# Exploring a minibinder against head fiber protein

The target is head fiber protein, or possibly one domain of it: MASKNGMFMHKGKPASIKEGLWWEEHCIRRQGGYDLDISNLPASFRWLPKGAVLAFNTENGMAMVVKTAKVYEAAEAGATTLKIEANDLIAVGDVIGGATISAISTEDGVSTLTVSTLEAAVEQGAVIADANAKGIILGLAYETTDLQDNDYPQVTPTLQAFEIEENTLPYPVNDDIKAGLGALHQFKIK

The starting binder is: DSSFRMPQVDLLDLIWEMAGEDAERMLRIRDALVEKAGFEAKGPGEEYSREEVIRFLRVVIEVLNQ

Folding the sequences together gives this model.
Amino acid sequence: MASKNGMFMHKGKPASIKEGLWWEEHCIRRQGGYDLDISNLPASFRWLPKGAVLAFNTENGMAMVVKTAKVYEAAEAGATTLKIEANDLIAVGDVIGGATISAISTEDGVSTLTVSTLEAAVEQGAVIADANAKGIILGLAYETTDLQDNDYPQVTPTLQAFEIEENTLPYPVNDDIKAGLGALHQFKIK
Amino acid sequence: DSSFRMPQVDLLDLIWEMAGEDAERMLRIRDALVEKAGFEAKGPGEEYSREEVIRFLRVVIEVLNQ
């Protein structure tokens, strides 16, 4: 009688969604989940992938995505243009790396951002983040979540994960984020 | 030297159970372990000695009794 166990199809999740990998046996997550505040996400953003960085608050049960981007090409302090690897979290109006984005043009996987003046130089390959990276408590989305089907989507952040494979994460992380994830999140040594 | 060794993953999983699977309590324990017991992450496959585990668990118990 088990022939229809897969009849409940998970329609719609693109096979191309990049999902973070870590040692699942010892992963700890917040039971009950957190309500996701989607106000910082682009209106068309549908799939929050496993391994996205979440800032969350245990007192109010809310979580918000930490927006990050990898710098494609070095830029000097004072620049008003910044190139990043294309990233579906990043939208006009965002403040990332301390700079406000006023326009985005994407070609061949590289987004050229028009920004308020950069206060500091950034290097190629640097990871810049929005203010949520300074959240009191950070975790990783334990599973990919479809936001379209849920007026108040819930996410489950990790509290503990080992052997996190940084190169599998859907969005880049930097040392500040790793510090914010804390001692209970340990990245696989490259 | 004691033959007792505990992998980091097993210690932290035990501490999570001791915290009653409460995220706020676990975060307080994490902070206390760093501040009061000198907790530092170990590399993959490394283990804590009996003395280290005792030191850490004493801090955990102290936090849980607050």
């Amino acid at each position: 009688m088990a022939s229809k166990n897969g009849m409940f199809m998970h329609k719609g999740k693109p096979a191309s969604i990049k999902e973070g990998l870590w040692w699942e046996e010892h992963c700890i997550r917040r039971q009950g989940g957190y309500d996701l505040d989607i106000s910082n996400l682009p209106a068309s953003f549908r799939w929050l992938p496993k391994g996205a960085v979440l800032a969350f608050n245990t007192e109010n049960g809310m979580a918000m995505v930490v927006k990050t981007a990898k710098v494609y090409e070095a830029a000097e302090a004072g620049a008003t243009t910044l190139k990043i690897e294309a990233n579906d979290l990043i939208a006009v109006g965002d403040v990332i790396g301390g700079a406000t984005i006023s326009a985005i043009s994407t070609e061949d996987g590289v987004s050229t951002l028009t920004v308020s003046t950069l206060e500091a130089a950034v290097e190629q390959g640097a990871v810049i983040a929005d203010a949520n990276a300074k959240g009191i408590i950070l975790g990783l989305a334990y599973e990919t979540t479809d936001l379209q089907d849920n007026d108040y989507p819930q996410v489950t952040p990790t509290l503990q994960a080992f052997e996190i494979e940084e190169n599998t994460l859907p969005y880049p992380v930097n040392d500040d984020i790793k510090a914010g994830l804390g001692a209970l999140h340990q990245f696989k040594i490259k | 030297d004691s033959s007792f060794r505990m992998p980091q993953v097993d210690l932290l999983d035990l501490i999570w159970e001791m915290a009653g699977e409460d995220a706020e309590r676990m975060l307080r324990i994490r902070d206390a372990l760093v501040e009061k017991a000198g907790f530092e992450a170990k590399g993959p496959g490394e283990e804590y000695s009996r003395e280290e585990v005792i030191r850490f668990l004493r801090v955990v118990i102290e936090v849980l009794n607050q």

Nothing here was tested in a lab; all structures and binding effects are a model's predictions.

## Q8T, V9N and D10Q

What do Q8T, V9N and D10Q do in the binder's first helix? They are predicted to weaken binding. Neither version can be placed reliably on the target, so contacts cannot explain why. The starting design remains the current lead, on which the next step builds.

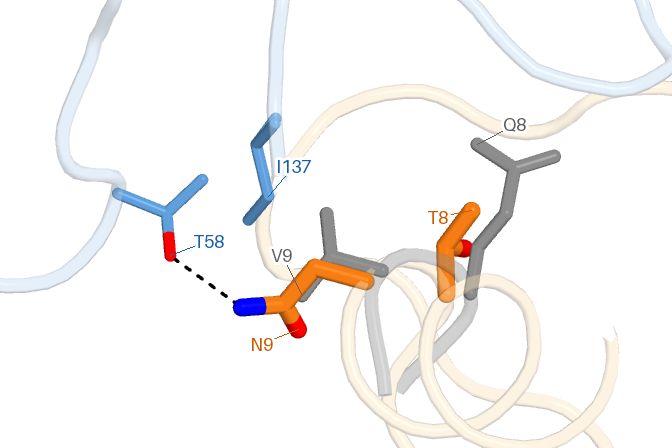
V9N and Q8T with target T58 and I137, the old binder overlaid on the new pose; close-ups show old side chains gray, new ones orange and target residues blue. These views use one predicted model apiece and draw its polar contacts as dashes; the discussion ignores those that don't recur across predictions.

## D13E, A23Q and K42Q

How does the binder fare with D13E in the first helix, A23Q in the second and K42Q in a loop? Predicted affinity decreases. These polar replacements leave its placement unresolved, with no contacts to interpret, and are dropped.

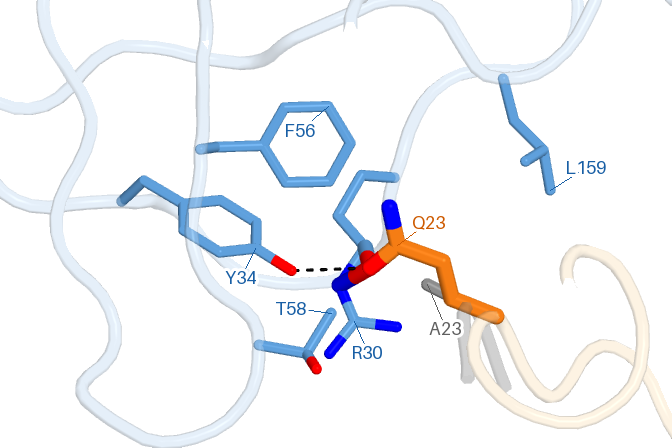
A23Q with target R30, Y34, F56, T58 and L159.

## E24D, L27M and P44S

What about E24D and L27M in the second helix, with P44S in the loop? The modelled interface deteriorates. Again neither version has a dependable pose to reveal a cause, and the starting design stays.

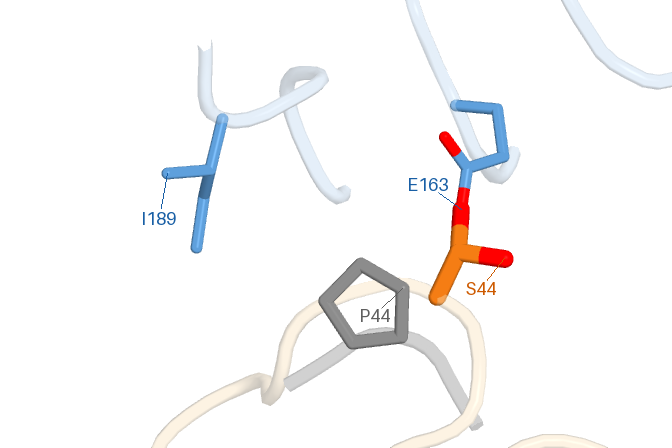
P44S with target E163 and I189.

## R30S, F39Y and G43P

What follows from R30S in the second helix, plus F39Y and G43P in the loop? Predicted affinity increases, and a defined pose emerges. Binder S30 rests against target L184, Y39 against target A183, and P43 against target I189.

Removing a long, charged arginine may let the helix approach this nonpolar surface, while proline may stiffen the loop. No replacement can be credited alone; all three enter the current lead.

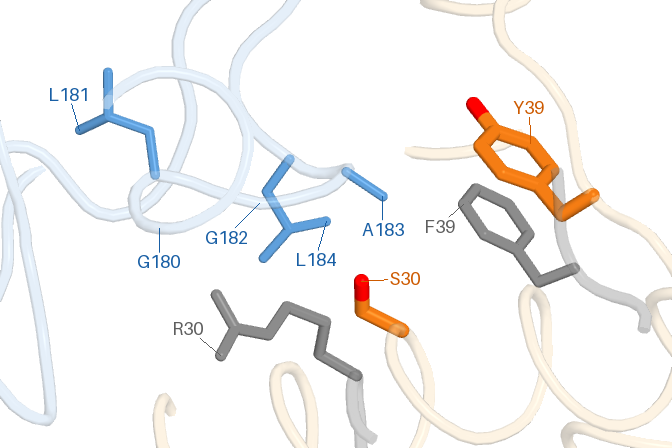
R30S and F39Y with target G180, L181, G182, A183 and L184.

## V9S

How does V9S alone affect the first helix's fit? It is predicted to weaken binding sharply. Binder V9 lay against target W23, H26 and F162; with serine, the binder has no reliable placement. These rings probably favor a nonpolar neighbor over a hydroxyl that is costly to bury. Valine stays.

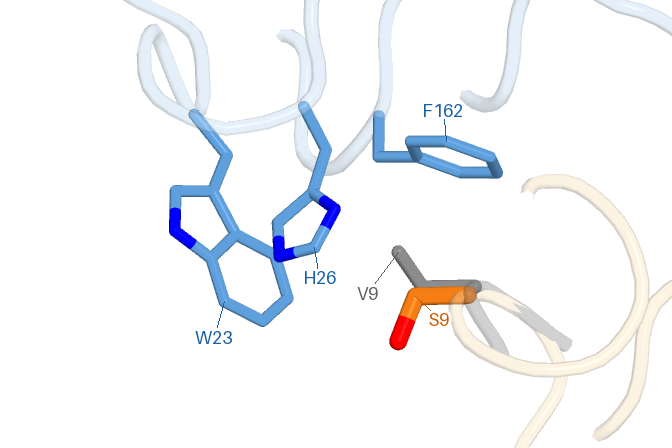
V9S overlaid on the earlier pose, with target W23, H26 and F162.

## A23W, E24L and P44I

What happens with A23W and E24L in the second helix and P44I in the loop? The modelled interface deteriorates badly. Binder A23 had met target L159 and P44 had met target E163, while E24 had no consistent partner. Now the pose is uncertain. Tryptophan may crowd a space suited to alanine, or the loop may miss its proline. The set is discarded.

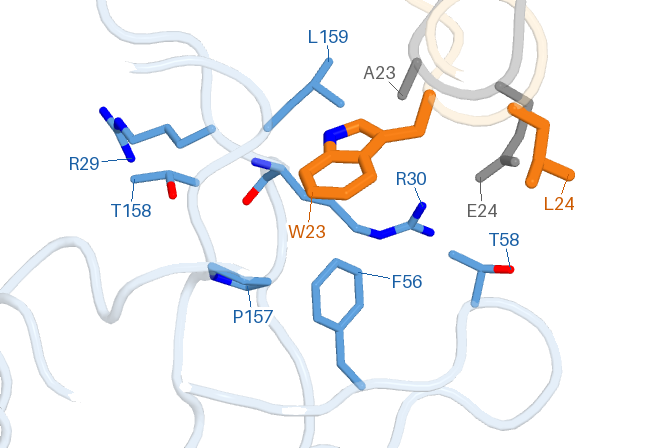
A23W and E24L with target R29, R30, F56, T58, P157, T158 and L159.

## L12I, E24H and K42F

Where do L12I in the first helix, E24H in the second and K42F in the loop take the design? Predicted affinity decreases steeply, and the pose is lost. Of the original residues, only binder L12 had lasting contacts, with target Q160 and F162. Isoleucine branches nearer the backbone and may fit there less well, though the other replacements could contribute. None is kept.

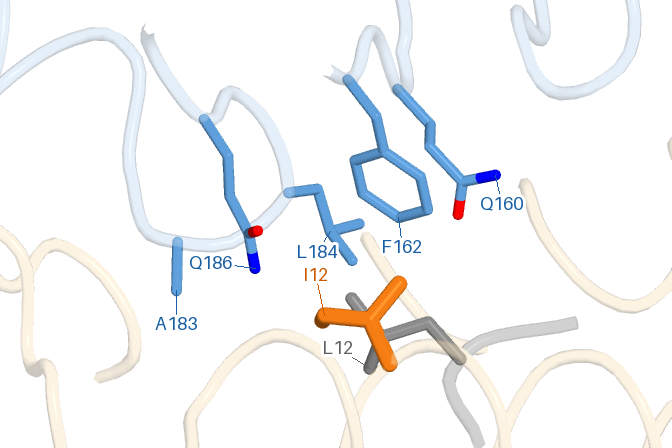
L12I with target Q160, F162, A183, L184 and Q186.

## E24D

What does E24D do by itself in the second helix? It is predicted to strengthen binding. Binder E24 had no regular partner, but D24 forms a salt bridge with target R30. The charge is the same, so the shorter side chain probably positions it better. Elsewhere, binder P44 gains contact with target W23, and Q8 loses contact with target Q186.

D24 joins the current lead. Its earlier appearance, in a different background and alongside other replacements, had revealed no such benefit.

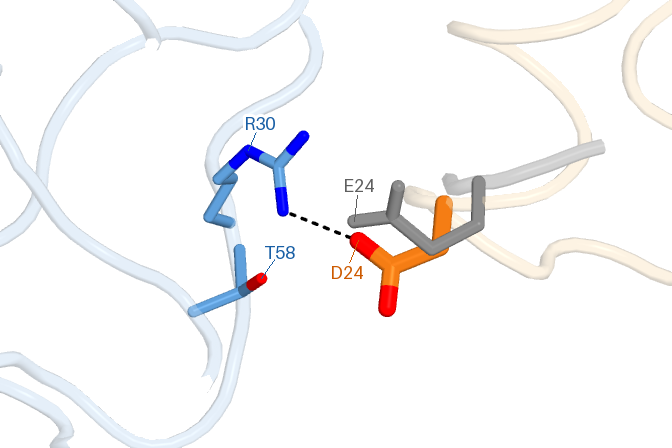
E24D with target R30 and T58.

## S3D, W16Y and G45L

What comes of W16Y in the first helix, with S3D and G45L in separate loops? The modelled interface improves greatly. Binder L45 reaches target W23, where glycine made no sustained contact. Y16 keeps the tryptophan's contact with target I28 but gives up L159. Binder position 3 engages the target neither before nor after.

Leucine against an aromatic ring is a plausible source of the gain, but this step does not isolate it. All three are carried forward.

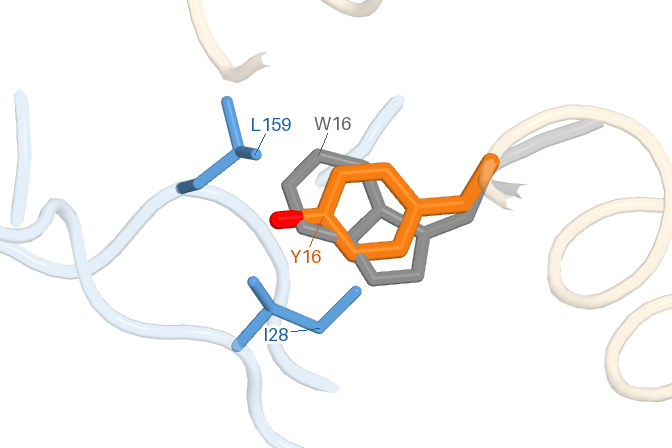
W16Y with target I28 and L159.

## V9N, S30W and L45M

How do V9N in the first helix, S30W in the second and L45M in the loop compare? Predicted affinity decreases markedly, leaving no trustworthy pose. Binder V9 had touched target H26 and F162, S30 had touched L184, and L45 had touched W23. A polar residue at 9 recalls V9S, and tryptophan may be too large at 30. The current lead stands.

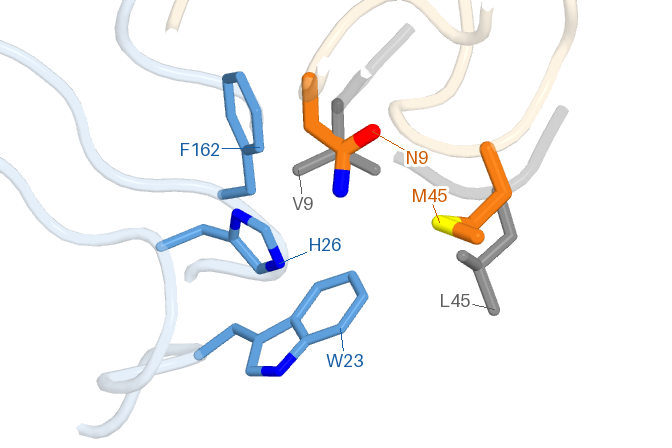
V9N and L45M with target W23, H26 and F162.

## M26Q, S30D and V34I

What if the second helix takes M26Q, S30D and V34I? The combination is predicted to weaken binding severely, and placement becomes unclear. Binder M26 had spanned target L159 and L184, S30 had adjoined L184, and V34 had only grazed A183. An amide and a negative charge probably suit these leucines poorly, so the rejection makes chemical sense.

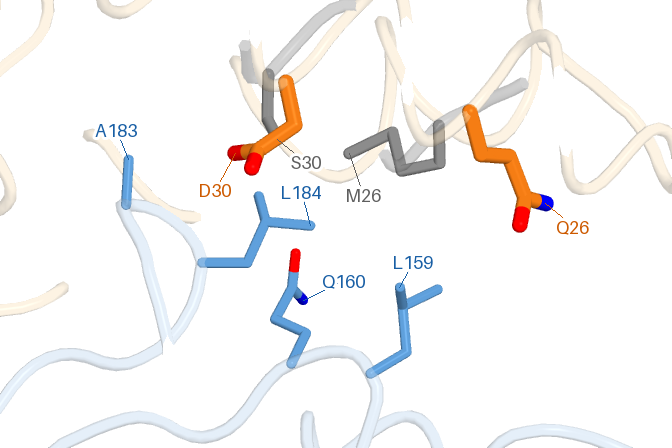
M26Q and S30D overlaid on the earlier pose, with target L159, Q160, A183 and L184.

## V9L, L12E and A41I

How does the design respond to V9L and L12E in the first helix and A41I in the loop? The modelled interface deteriorates sharply, with no settled pose. Binder L12 had nestled among target Q160, F162 and L184, a largely nonpolar setting where glutamate is likely costly. Enlarging V9 beside target H26 and F162, or A41 beside target Q186, may also interfere. Nothing is retained.

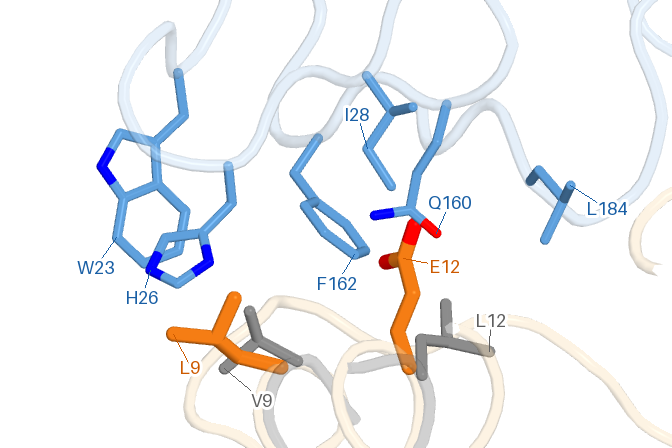
L12E and V9L overlaid on the earlier pose, with target W23, H26, I28, Q160, F162 and L184.

## Q8D, Y16G and K42Q

What is the effect of Q8D and Y16G in the first helix, with K42Q in the loop? Predicted affinity decreases greatly, and the binder cannot be positioned with confidence. Its Q8 had leaned on target F162 and Y16 on I28, while K42 only brushed Q186. Glycine removes the ring and tends to destabilize helices, making it a reasonable suspect. The current lead is unchanged.

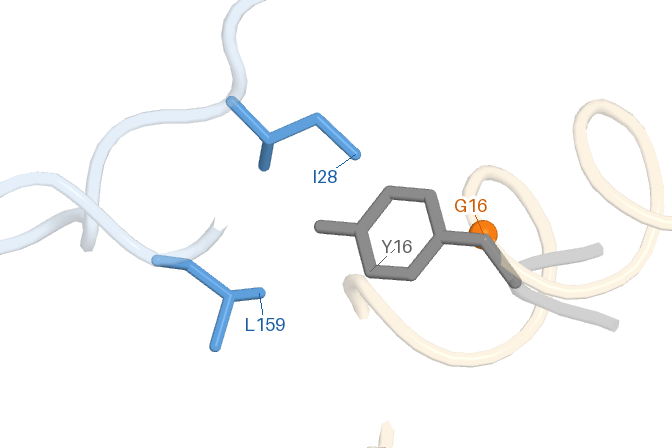
Y16G overlaid on the earlier pose, with target I28 and L159.

## L11F, L27F and A41F

What do L11F in the first helix, L27F in the second and A41F in the loop bring? They are predicted to weaken binding substantially, and no clear pose survives. Binder L27 had met target I137 and A41 had met Q186; L11 had no persistent target contact. Rigid rings may overfill those sites or disturb the binder's fold. All are set aside.

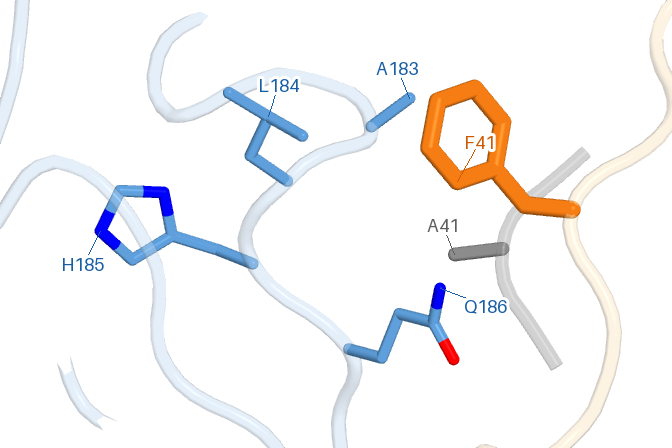
A41F with target A183, L184, H185 and Q186.

## Q8W, Y16W and P43S

How about Q8W and Y16W in the first helix, with P43S in the loop? Predicted affinity decreases, though the pose holds. Binder W8 still meets target F162, and W16 adds target L159 to I28. However, S43 loses proline's contact with target I189 and only skims E163 and Q186.

Elsewhere, binder A41 gains target A183, while V9 loses F162 and L12 loses Q160. The added contacts apparently do not offset the losses, and the variant is dropped.

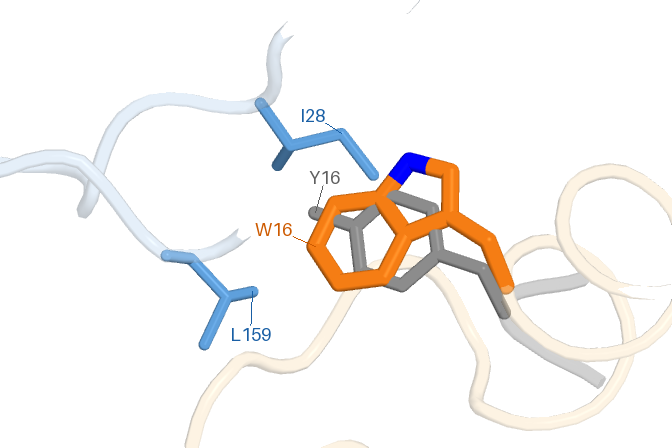
Y16W with target I28 and L159.

## L12Y, A41L and K42E

What results from L12Y in the first helix, with A41L and K42E in the loop? The modelled interface deteriorates heavily, and the pose becomes indeterminate. Tyrosine may not fit where binder L12 met target Q160, F162 and L184. Binder A41, beside target Q186, also grows, and K42, which just reached Q186, has its charge reversed. The causes cannot be separated, and the current lead stays.

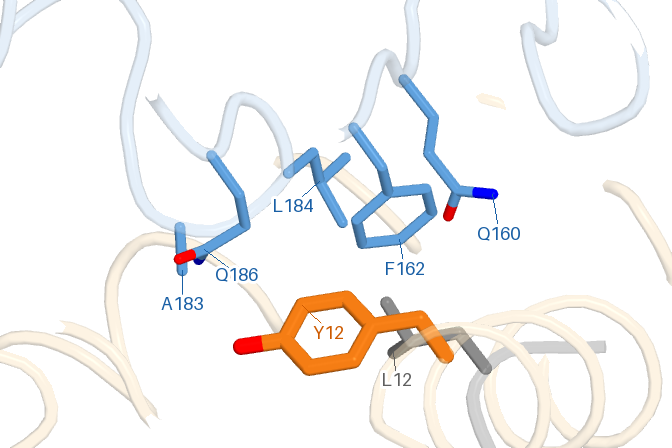
L12Y with target Q160, F162, A183, L184 and Q186.

## V9A, P43R and L45A

What changes with V9A in the first helix and P43R and L45A in the loop? Predicted affinity decreases sharply, although the binder still docks. Its A9 keeps valine's partners, target H26 and F162, and L27 gains target L159. But A45 no longer holds target W23, and R43 only glances off target E163, Q186 and I189, where proline sat firmly against I189. Poorer nonpolar contact along the loop is a plausible cause. The replacements are not adopted.

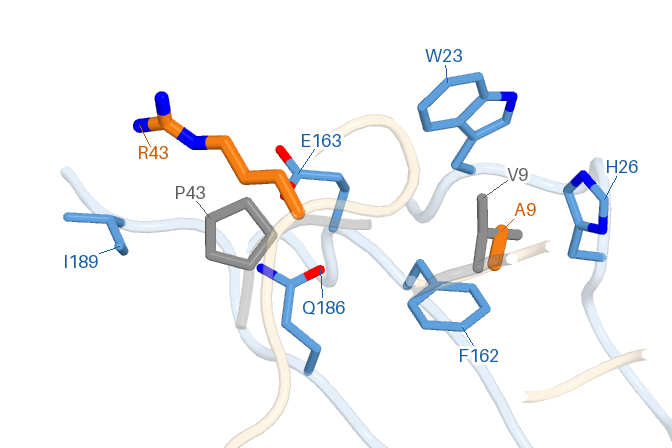
V9A and P43R with target W23, H26, F162, E163, Q186 and I189.

## D24S, S30T and P43E

What do D24S and S30T in the second helix do alongside P43E in the loop? They are predicted to weaken binding strongly, leaving the pose in doubt. Serine lacks the charge for binder D24's salt bridge to target R30. Threonine adds bulk where S30 met target L184, and glutamate puts a charge where P43 met target I189. Any of these could matter, and none is kept.

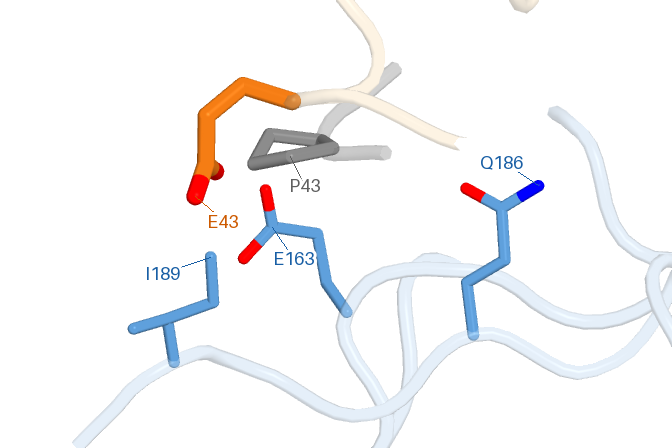
P43E with target E163, Q186 and I189.

## The final design and what the target favors

The best design overall carries S3D, W16Y, E24D, R30S, F39Y, G43P and G45L. Its modelled interface is well defined and greatly improved over the start.

Final sequence: DSDFRMPQVDLLDLIYEMAGEDADRMLRISDALVEKAGYEAKPPLEEYSREEVIRFLRVVIEVLNQ

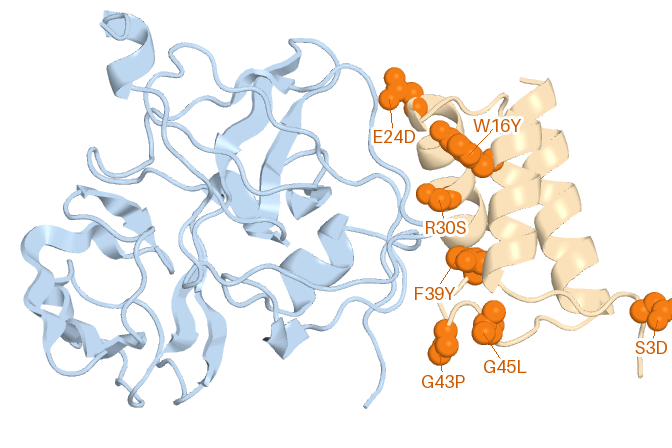
The whole final complex, with the target pale blue, the binder pale orange and side chains that differ from the start as orange spheres.

The predictions favor closely fitted, mostly nonpolar contacts with the target's loops. The clearest evidence, from single replacements, supports valine over serine at binder position 9, facing target H26 and F162, and aspartate over glutamate at 24, pairing with target R30.

The other preferences are inferred from contacts and combined replacements. In the binder's first helix, they point to leucine at 12 against target Q160, F162 and L184, and an aromatic ring at 16 against I28. Binder Q8 also touches target F162, and D13 hydrogen-bonds to target H26.

In the second helix, they favor nonpolar M26 and L27 against target L159, L184 and I137, with small side chains at 23 and 30. In the binder's loop, they favor Y39 beside target A183, a small A41 beside Q186, rigid P43 against I189, and P44 and L45 against W23.

The predictions argue against polar residues at binder positions 9 and 26, charge at 12, 30 or 43, added bulk at 23, 30 or 41, and stripping the side chain at 16 or 45.